The target is a bacterial heme-binding protein: MNLELALRMCEASVKQAGREGALISVAVVDAGGHLVAFQRMDGSEIAGPALAPGKAYTAVAHRMSTADLAPLVAPGGELYGLAGDRYVCFGGGIPLRDSGEGRRVVGAVGVSGGTVAQDVACAEAAASLWDGG

The starting antibody Fv, numbered sequentially along each chain, is: VH: QVQLVQSGAEVKKPGSSVKVSCKASGYTIALFWMSWVRQAPGQGLEYLGYIWQNAGLINYNDKFKGRVTITADKSTSTAYMELSSLRSEDTAVYYCARPASPKDQSGMAVWGQGTMVTVSS VL: DVVMTQSPLSLPVTLGQPASISCRSSQSVLHSNGINYLYWFQQRPGQSPRRLIYKGSNRDSGVPDRFSGSGSGTDFTLKISRVEAEDVGVYYCMQDLDLSYTFGQGTKLEIK

Modelled complex:
């Protein structure tokens, strides 16, 4: 993960937000969960600067999308109680995996500010640059 | 009410530059993508790039990388496309276009009238 | 780069008869949100392009209902149910899923 790619991922996410009619915050983190890039669209929700990095951190920490994690942390799910104060466990966070045999998580993207479906769409637009690269 | 009015036709020599303007009326130019497309005589449509000023985004077609510059000026409600190092192959009608809505910034719903640029050797 | 391929490139049609134009993309233009970022434009002789169809199948305001778009992923079709004299022109498909937009080569519709 480097800054140039992370900024292009943010650009792809913001472009998708334009298509969705959403105002988002987008964060890209490295394998250690450290912020590499962050962008906030003007007029986006004030929760976004906390939620977008939180979704990215959650995705890298648990090596799964926050959309896939969401039902597991719900009442009756295997991971009920995991969410706590530490993780943001609803859609919009996507881990980035290398193409190697181990499928290691090398970073993540997190998006917040639209509906959950819109946040996922914007995060997927950013993640698609990783798979091409 | 929404109109995109482009600058007039230009005749240029190879190696020079051209700057085409696109004046927007009826809306705030910075809210929308503004795209640029050209059409050589008898040929199809070719994307040059776009700007979305409020989001700080600019994209250029790699074919024109280094020769095309796209800008916008909120105060005059005008977008610009500058193409440098002109060649005879750059002879074309140049269009600006924007999406229909700031809530769906995709496609090219509203088009300018076009600006003919002739590069004559 | 996503390559857009139209067929046919020339389409002579008898007035009142249907016309069909195919557009194929080298990569899917279907986003995971279920939307195809595929557009159709009409350019009448001497005029600027006019958007007809957005997001695969939606007609723009003011576009006659004889125009319809269909398809998903990589294969799309523009249909004109009954061709009228005013439909003469060149039709283009375009994708805007990728960061850089691309157009098909165009299909010239003529009245025979």
């Amino acid at each position: 993960m480097n800054l140039e790619l992370a900024l292009r991922m943010c650009e792809a996410s913001v472009k998708q937000a334009g298509r969705e009619g959403a105002l988002i915050s987008v964060a890209v983190v490295d394998a250690g969960g450290h912020l590499v890039a962050f962008q906030r669209m003007d007029g986006s929700e004030i929760a976004g600067p906390a939620l977008a990095p939180g979704k990215a951190y959650t995705a890298v920490a648990h090596r799964m999308s926050t959309a896939d994690l969401a039902p597991l942390v719900a009442p009756g799910g295997e991971l009920y109680g995991l969410a706590g104060d530490r993780y943001v466990c609803f859609g919009g966070g996507i881990p980035l995996r290398d193409s190697g045999e181990g499928r290691r998580v090398v970073g993540a993207v997190g998006v917040s500010g639209g509906t959950v479906a819109q946040d996922v769409a914007c995060a997927e637009a950013a993640a698609s640059l990783w798979d091409g690269g | 009410q929404v109109q995109l009015v482009q600058s007039g036709a230009e005749v240029k020599k190879p190696g020079s530059s051209v700057k085409v303007s696109c004046k927007a009326s009826g809306y705030t130019i910075a809210l929308f993508w503004m795209s640029w497309v050209r059409q050589a005589p008898g040929q199809g449509l070719e994307y040059l790039g776009y700007i979305w000023q409020n989001a700080g985004l600019i994209n250029y077609n790699d074919k024109f990388k280094g020769r095309v510059t796209i800008t916008a000026d909120k105060s005059t409600s005008t977008a610009y496309m500058e193409l440098s190092s002109l060649r005879s192959e750059d002879t074309a009608v140049y269009y600006c276009a924007r999406p229909a809505s700031p809530k769906d910034q995709s496609g090219m719903a509203v088009w300018g009238q076009g600006t003919m640029v002739t590069v004559s050797s | 780069d996503v390559v857009m391929t139209q067929s046919p490139l020339s389409l002579p049609v008898t007035l009142g008869q249907p016309a069909s134009i195919s557009c194929r993309s080298s990569q899917s233009v279907l986003h995971s949100n279920g939307i195809n970022y595929l557009y159709w434009f009409q350019q009448r002789p001497g005029q600027s392009p006019r958007r007809l169809i957005y997001k695969g199948s939606n007609r723009d305001s003011g576009v006659p209902d004889r125009f319809s778009g269909s398809g998903s992923g990589t294969d799309f079709t523009l249909k004109i149910s009954r061709v009228e004299a005013e439909d003469v022109g060149v039709y283009y498909c375009m994708q805007d899923l990728d960061l850089s937009y691309t157009f098909g080569q165009g299909t010239k519709l003529e009245i025979k």

All structures and binding outcomes here are computer predictions rather than measurements.

## Mutant 1

Q: Light L97 and D98 hydrogen-bond through their backbones to target R19 and K15, respectively. Is light L97->Y with light D98->G likely to strengthen binding?

A: Yes, likely, and this becomes the template. Those bonds persist, light G98 also bonds to target R19, and target K15 gains contact with heavy Y50 and a salt bridge to light D96. Glycine's flexibility may help the loop settle, though the swaps' effects cannot be separated.

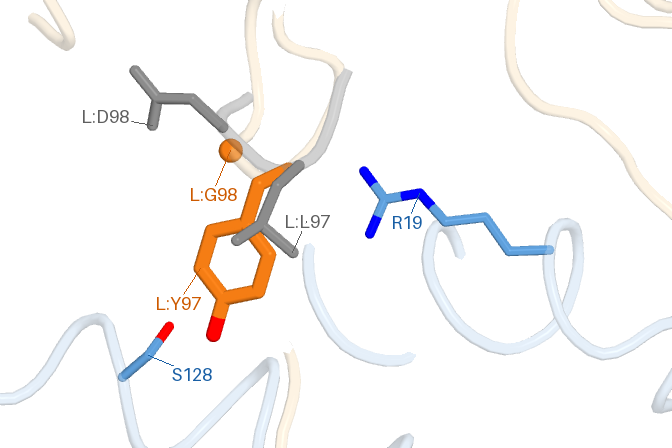
Light L97->Y and D98->G, with old side chains gray, new ones orange, and target R19 and S128 blue. The close-ups each come from a single predicted structure, whose polar contacts are dashed; the text goes by what most predictions agree on, which may be fewer bonds.

## Mutant 2

Q: Light Y97's backbone bonds to target R19, while light L99 touches target E11 and A12 and bonds to K15. How do light Y97->E and L99->I affect recognition?

A: Predicted recognition looks essentially the same, so the template stays. Light E97 forms a salt bridge with target R19 and light I99 reaches target L129, but light G98 loses its bond to R19. Gains and losses may cancel.

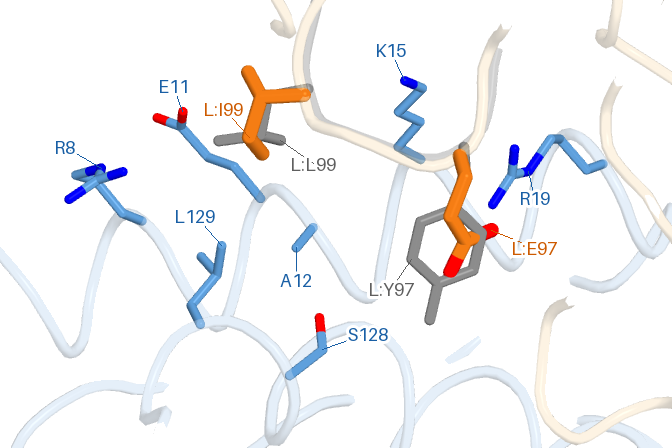
Light Y97->E and L99->I with target A12, K15, R19 and L129.

## Mutant 3

Q: Heavy S106, in CDR-H3, rests against target R19. Would heavy S106->F improve our hit?

A: No, a large predicted setback. The ring only grazes target R19, and the backbone bonds from heavy Q105 to target G18 and light G98 to R19 disappear. There is probably too little room for so bulky a residue.

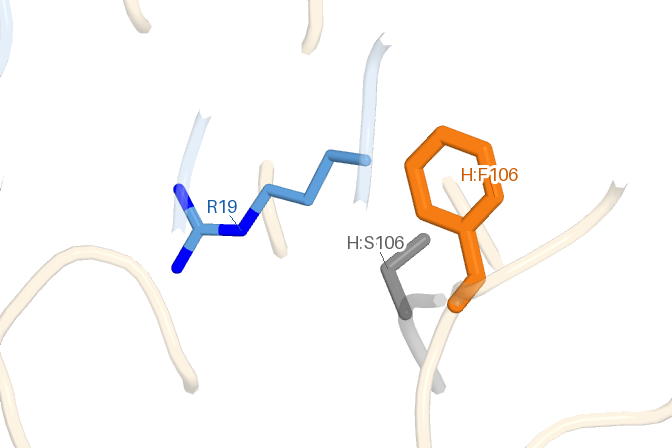
Heavy S106->F beside target R19.

## Mutant 4

Q: Heavy W52, in CDR-H2, covers target V14, G18 and M41, and heavy S106 meets target R19. Is heavy W52->F with heavy S106->D likely to strengthen binding?

A: No, it probably weakens it. Heavy F52 no longer reaches target G18, and heavy D106 finds no lasting partner, although its charge complements arginine. The smaller ring may cover the patch less well, but either swap could be responsible.

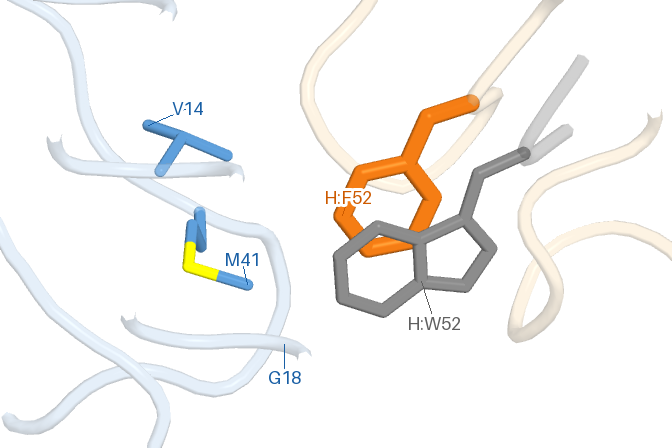
Heavy W52->F with target V14, G18 and M41.

## Mutant 5

Q: Heavy S106 contacts target R19, and light D96 forms salt bridges with target K15 and R19. What do heavy S106->I and light D96->Q do to recognition?

A: Recognition is predicted to suffer. The antibody adopts a different pose, with both new residues against target Y80 and light Q96 also against target P75. Removing the charge while adding bulk may destabilise the original arrangement.

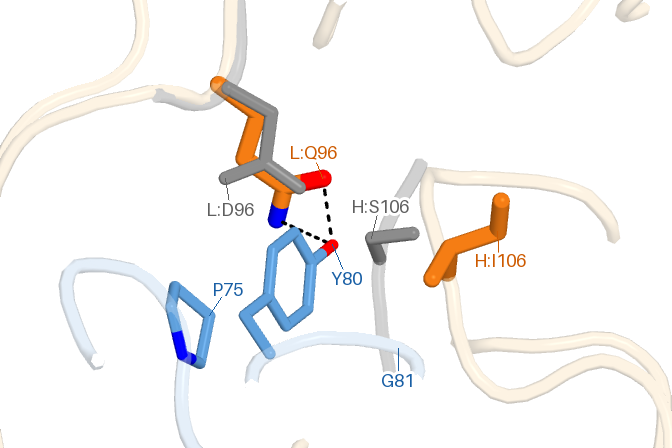
Heavy S106->I and light D96->Q near target P75, Y80 and G81, with the old binder overlaid on the new pose.

## Mutant 6

Q: Heavy N59, in CDR-H2, hydrogen-bonds to target E11. Would trading the template for the heavy N59->L mutant improve our hit?

A: Yes, a predicted improvement, and we carry it forward. The leucine only brushes target E11 and K15, while heavy W33 gains contact with target R19. The hydrogen bond seems dispensable, but the contacts do not clearly explain the gain.

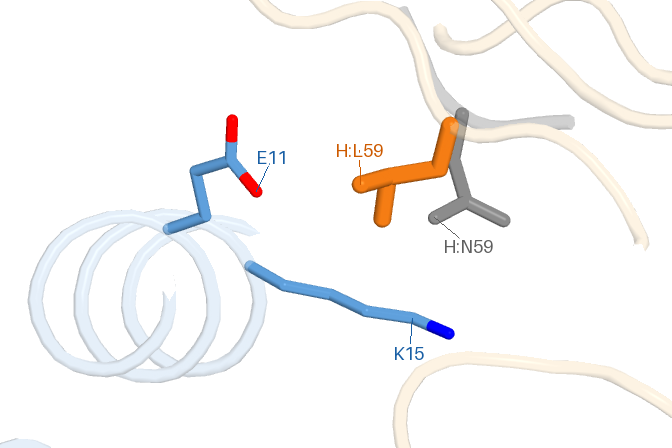
Heavy N59->L beside target E11 and K15.

## Mutant 7

Q: Heavy L57 lies against target E11 and K15, and light N33 hydrogen-bonds to target E20. Is heavy L57->F with light N33->Q likely to strengthen binding?

A: No, it probably weakens it greatly. Heavy F57 meets target E11 and V14, while heavy W52 loses V14. Light Q33 leaves target E20 for A117 and A121. Either larger side chain may upset a close fit.

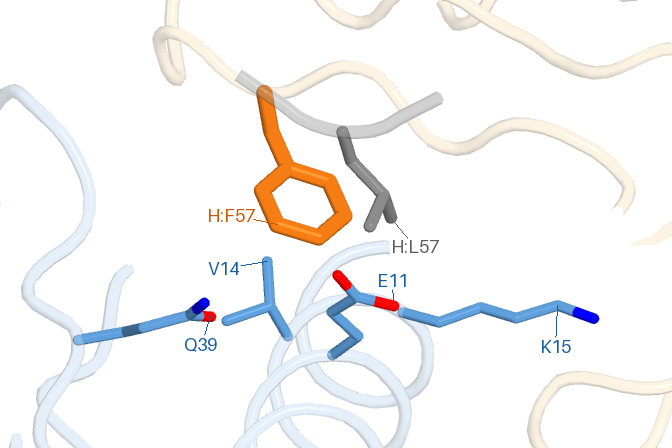
Heavy L57->F with target E11, V14, K15 and Q39.

## Mutant 8

Q: Light H31, in CDR-L1, touches target Q16 and A121 and bonds to the A121 backbone. What is the effect of light H31->N on recognition?

A: Predicted recognition improves, giving a new template. Asparagine keeps the hold on target A121 and adds a hydrogen bond to target E124. Light S32's backbone also bonds to E124, and light Y97 reaches target A125. The smaller residue may seat the light chain better against this helix.

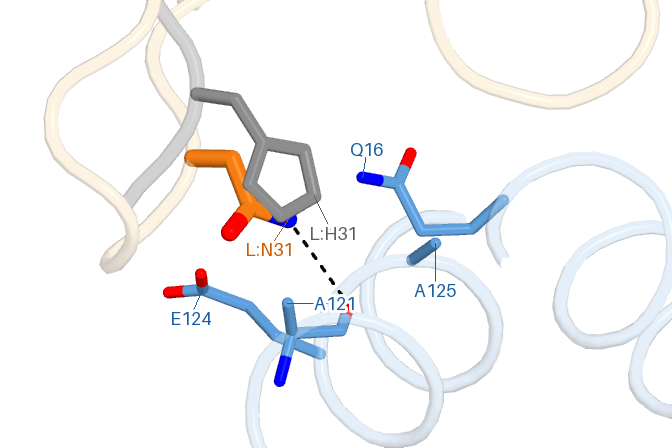
Light H31->N with target Q16, A121, E124 and A125.

## Mutant 9

Q: Light Y97, in CDR-L3, now leans on target A125. Would light Y97->F improve our hit?

A: No, a predicted setback. Phenylalanine keeps target A125 and adds S128, so the contacts do not explain it. Perhaps this position prefers a polar tip, which would also fit the tolerance of glutamate in mutant 2.

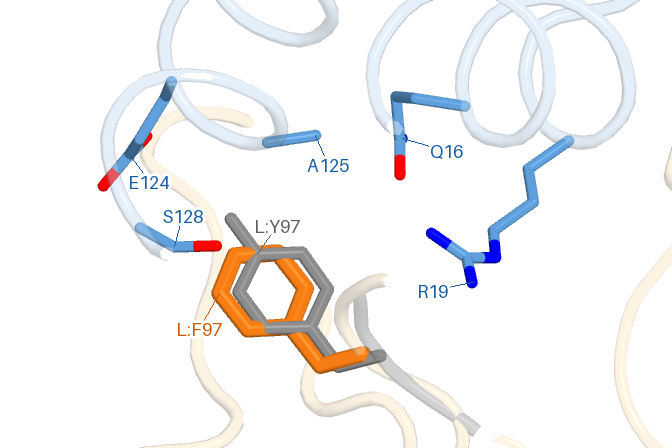
Light Y97->F with target R19, A125 and S128.

## Mutant 10

Q: Heavy W52 spans target V14, G18 and M41, while heavy D104 skims target G18 and R19. Is heavy W52->F with heavy D104->N likely to strengthen binding?

A: No, it probably weakens it. Heavy F52 only grazes target G18, heavy N104 makes no stable contact, and light D96 loses its salt bridge to target K15. Both mutants carrying heavy F52 fare worse, suggesting that tryptophan's breadth matters, though neither isolates it.

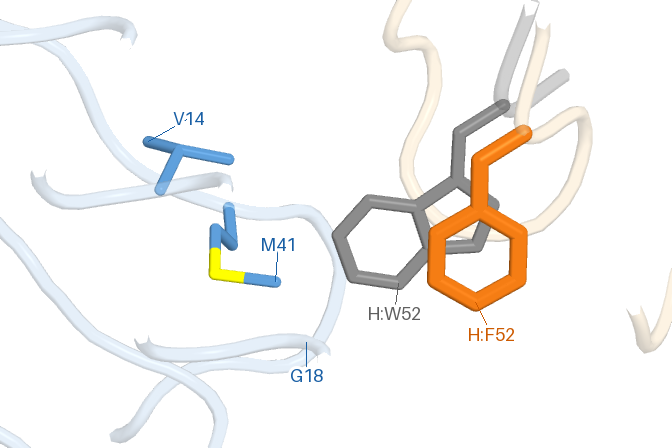
Heavy W52->F beside target V14, G18 and M41.

## Mutant 11

Q: Light D96, in CDR-L3, pairs its charge with target K15 and R19. How does light D96->N affect recognition?

A: Predicted recognition suffers. The backbone bond to target R19 survives, but the salt bridges go. Since asparagine is nearly the same shape as aspartate, the negative charge is probably what counts.

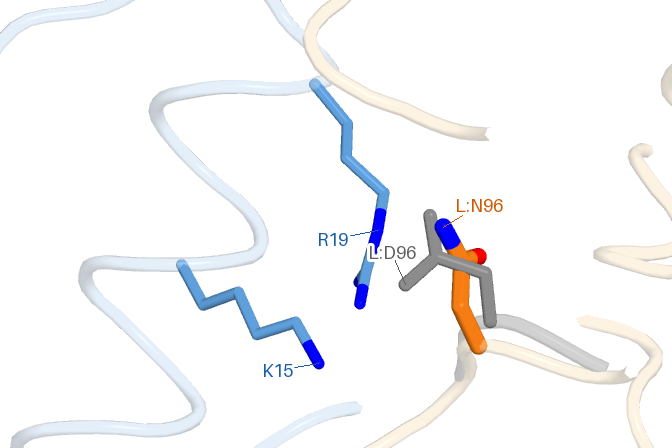
Light D96->N with target K15 and R19.

## Mutant 12

Q: Light Y37 bonds to target Q16 and lies against R19, while light L99 nestles among target R8, E11, A12 and L129. Would light Y37->I with light L99->I improve our hit?

A: No, a large predicted setback. No reliable pose emerges, so there are no new contacts to interpret. Light L99->I was tolerated in mutant 2, which casts suspicion on losing the tyrosine without proving the case.

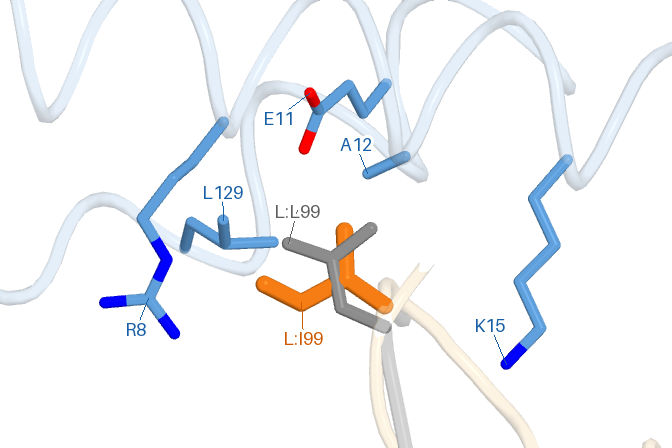
Light L99->I with target R8, E11, A12 and L129.

## Mutant 13

Q: Heavy W33, in CDR-H1, contacts target K15 and R19, while light Y101, in CDR-L3, hardly reaches K15. Is heavy W33->I with light Y101->E likely to strengthen binding?

A: Yes, likely, and both swaps join the template. Light E101 forms a salt bridge with target K15, and heavy I33 still touches that lysine, though light G98 loses its bond to it. An acid for lysine's charged tip and a nonpolar neighbour for its stem make chemical sense, but neither swap is tested alone.

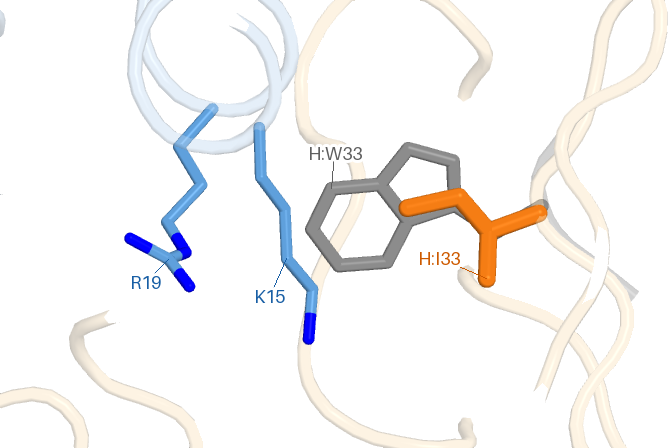
Heavy W33->I beside target K15 and R19.

## Mutant 14

Q: Light N31 sits against target A121 and bonds to its backbone. What does restoring histidine, light N31->H, do to recognition?

A: Predicted recognition suffers badly. Histidine keeps target A121 and regains Q16, but light S32 loses its backbone bond to target E124 and light Y97 leaves target A125. This mirrors mutant 8, suggesting that the ring keeps neighbouring residues off the helix.

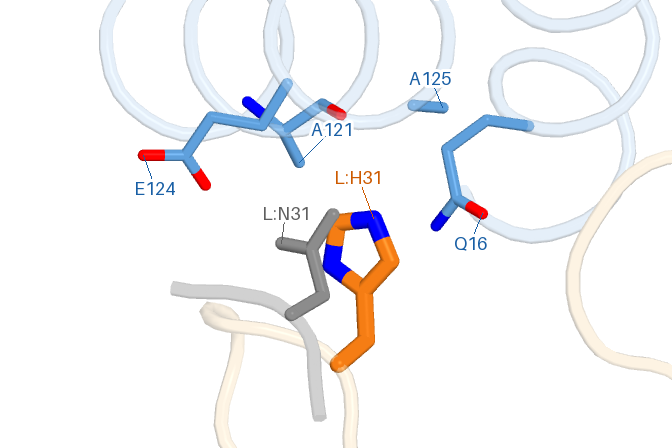
Light N31->H with target Q16, A121, E124 and A125.

## Mutant 15

Q: Heavy D104 lightly brushes target G18 and R19, and light Y97 touches target A125. Would heavy D104->S with light Y97->F improve our hit?

A: No, a predicted setback. Heavy S104 remains just as peripheral, and light F97 again adds target S128. Mutant 9 suggests that the missing tyrosine hydroxyl could account for the decline, leaving serine's effect uncertain.

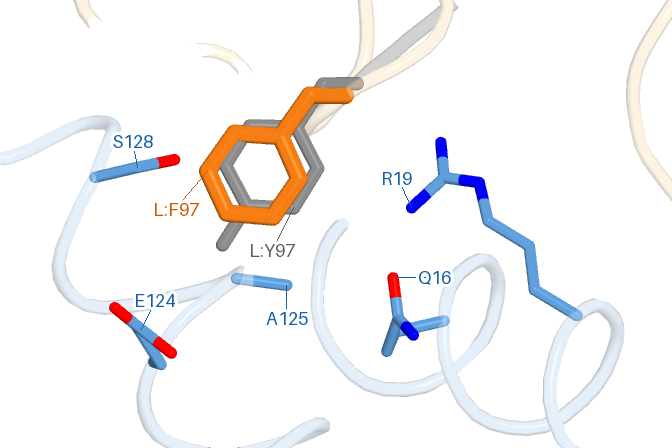
Light Y97->F near target R19, A125 and S128.

## Mutant 16

Q: Light S32, in CDR-L1, bonds to target E124 through both backbone and side chain. Is light S32->V likely to strengthen binding?

A: No, it probably weakens it. Valine touches target V120, A121 and E124 but makes no hydrogen bond. Light N31 also lets go of target A121, and light N33 of target E20. Serine's small, polar side chain probably helps position the whole loop.

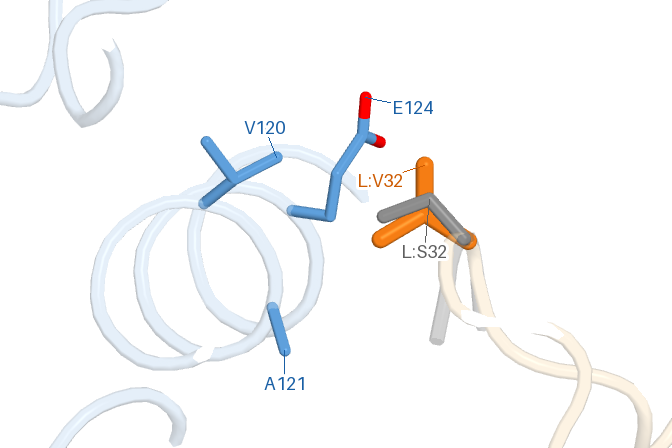
Light S32->V with target V120, A121 and E124.

## What this target wants

The best design is mutant 13, which is predicted to bind far better than the start. It carries heavy W33->I and N59->L, with light H31->N, L97->Y, D98->G and Y101->E.

Its sequence is: VH: QVQLVQSGAEVKKPGSSVKVSCKASGYTIALFIMSWVRQAPGQGLEYLGYIWQNAGLILYNDKFKGRVTITADKSTSTAYMELSSLRSEDTAVYYCARPASPKDQSGMAVWGQGTMVTVSS VL: DVVMTQSPLSLPVTLGQPASISCRSSQSVLNSNGINYLYWFQQRPGQSPRRLIYKGSNRDSGVPDRFSGSGSGTDFTLKISRVEAEDVGVYYCMQDYGLSETFGQGTKLEIK

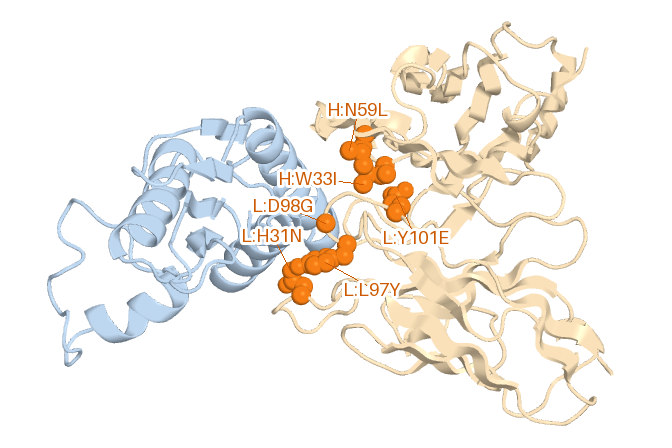
The whole final complex, with the target pale blue, the binder pale orange and side chains that differ from the start as orange spheres.

The predictions favor a binder organised around K15 and R19 on one target helix. Acidic side chains suit this pair: light D96 bridges both, and light E101, which arrives together with heavy I33, joins in at K15. Heavy I33 and Y50 flank that lysine, while light Y37, a small heavy S106 and the backbone of light G98 meet the arginine.

Along the target helix bearing A121 and E124, the predictions favor small hydrogen-bonding residues, light N31 and S32, with light N33 reaching across to target E20. Tyrosine is preferred to phenylalanine at light 97, beside target A125.

Nonpolar side chains complete the modelled interface: heavy W52 and L57 over target V14, and light L99 by target A12 and L129. Leucine also fares better than asparagine at heavy 59, for unclear reasons.

The single swaps argue against a bulky ring at heavy 106, histidine at light 31, valine at light 32 and loss of charge at light 96. The paired swaps argue, less certainly, against shrinking heavy W52 or light Y37 and against enlarging heavy L57 or light N33. New contacts alone are a poor guide, since several mutants that gain them while losing established hydrogen bonds are predicted to bind no better, or worse.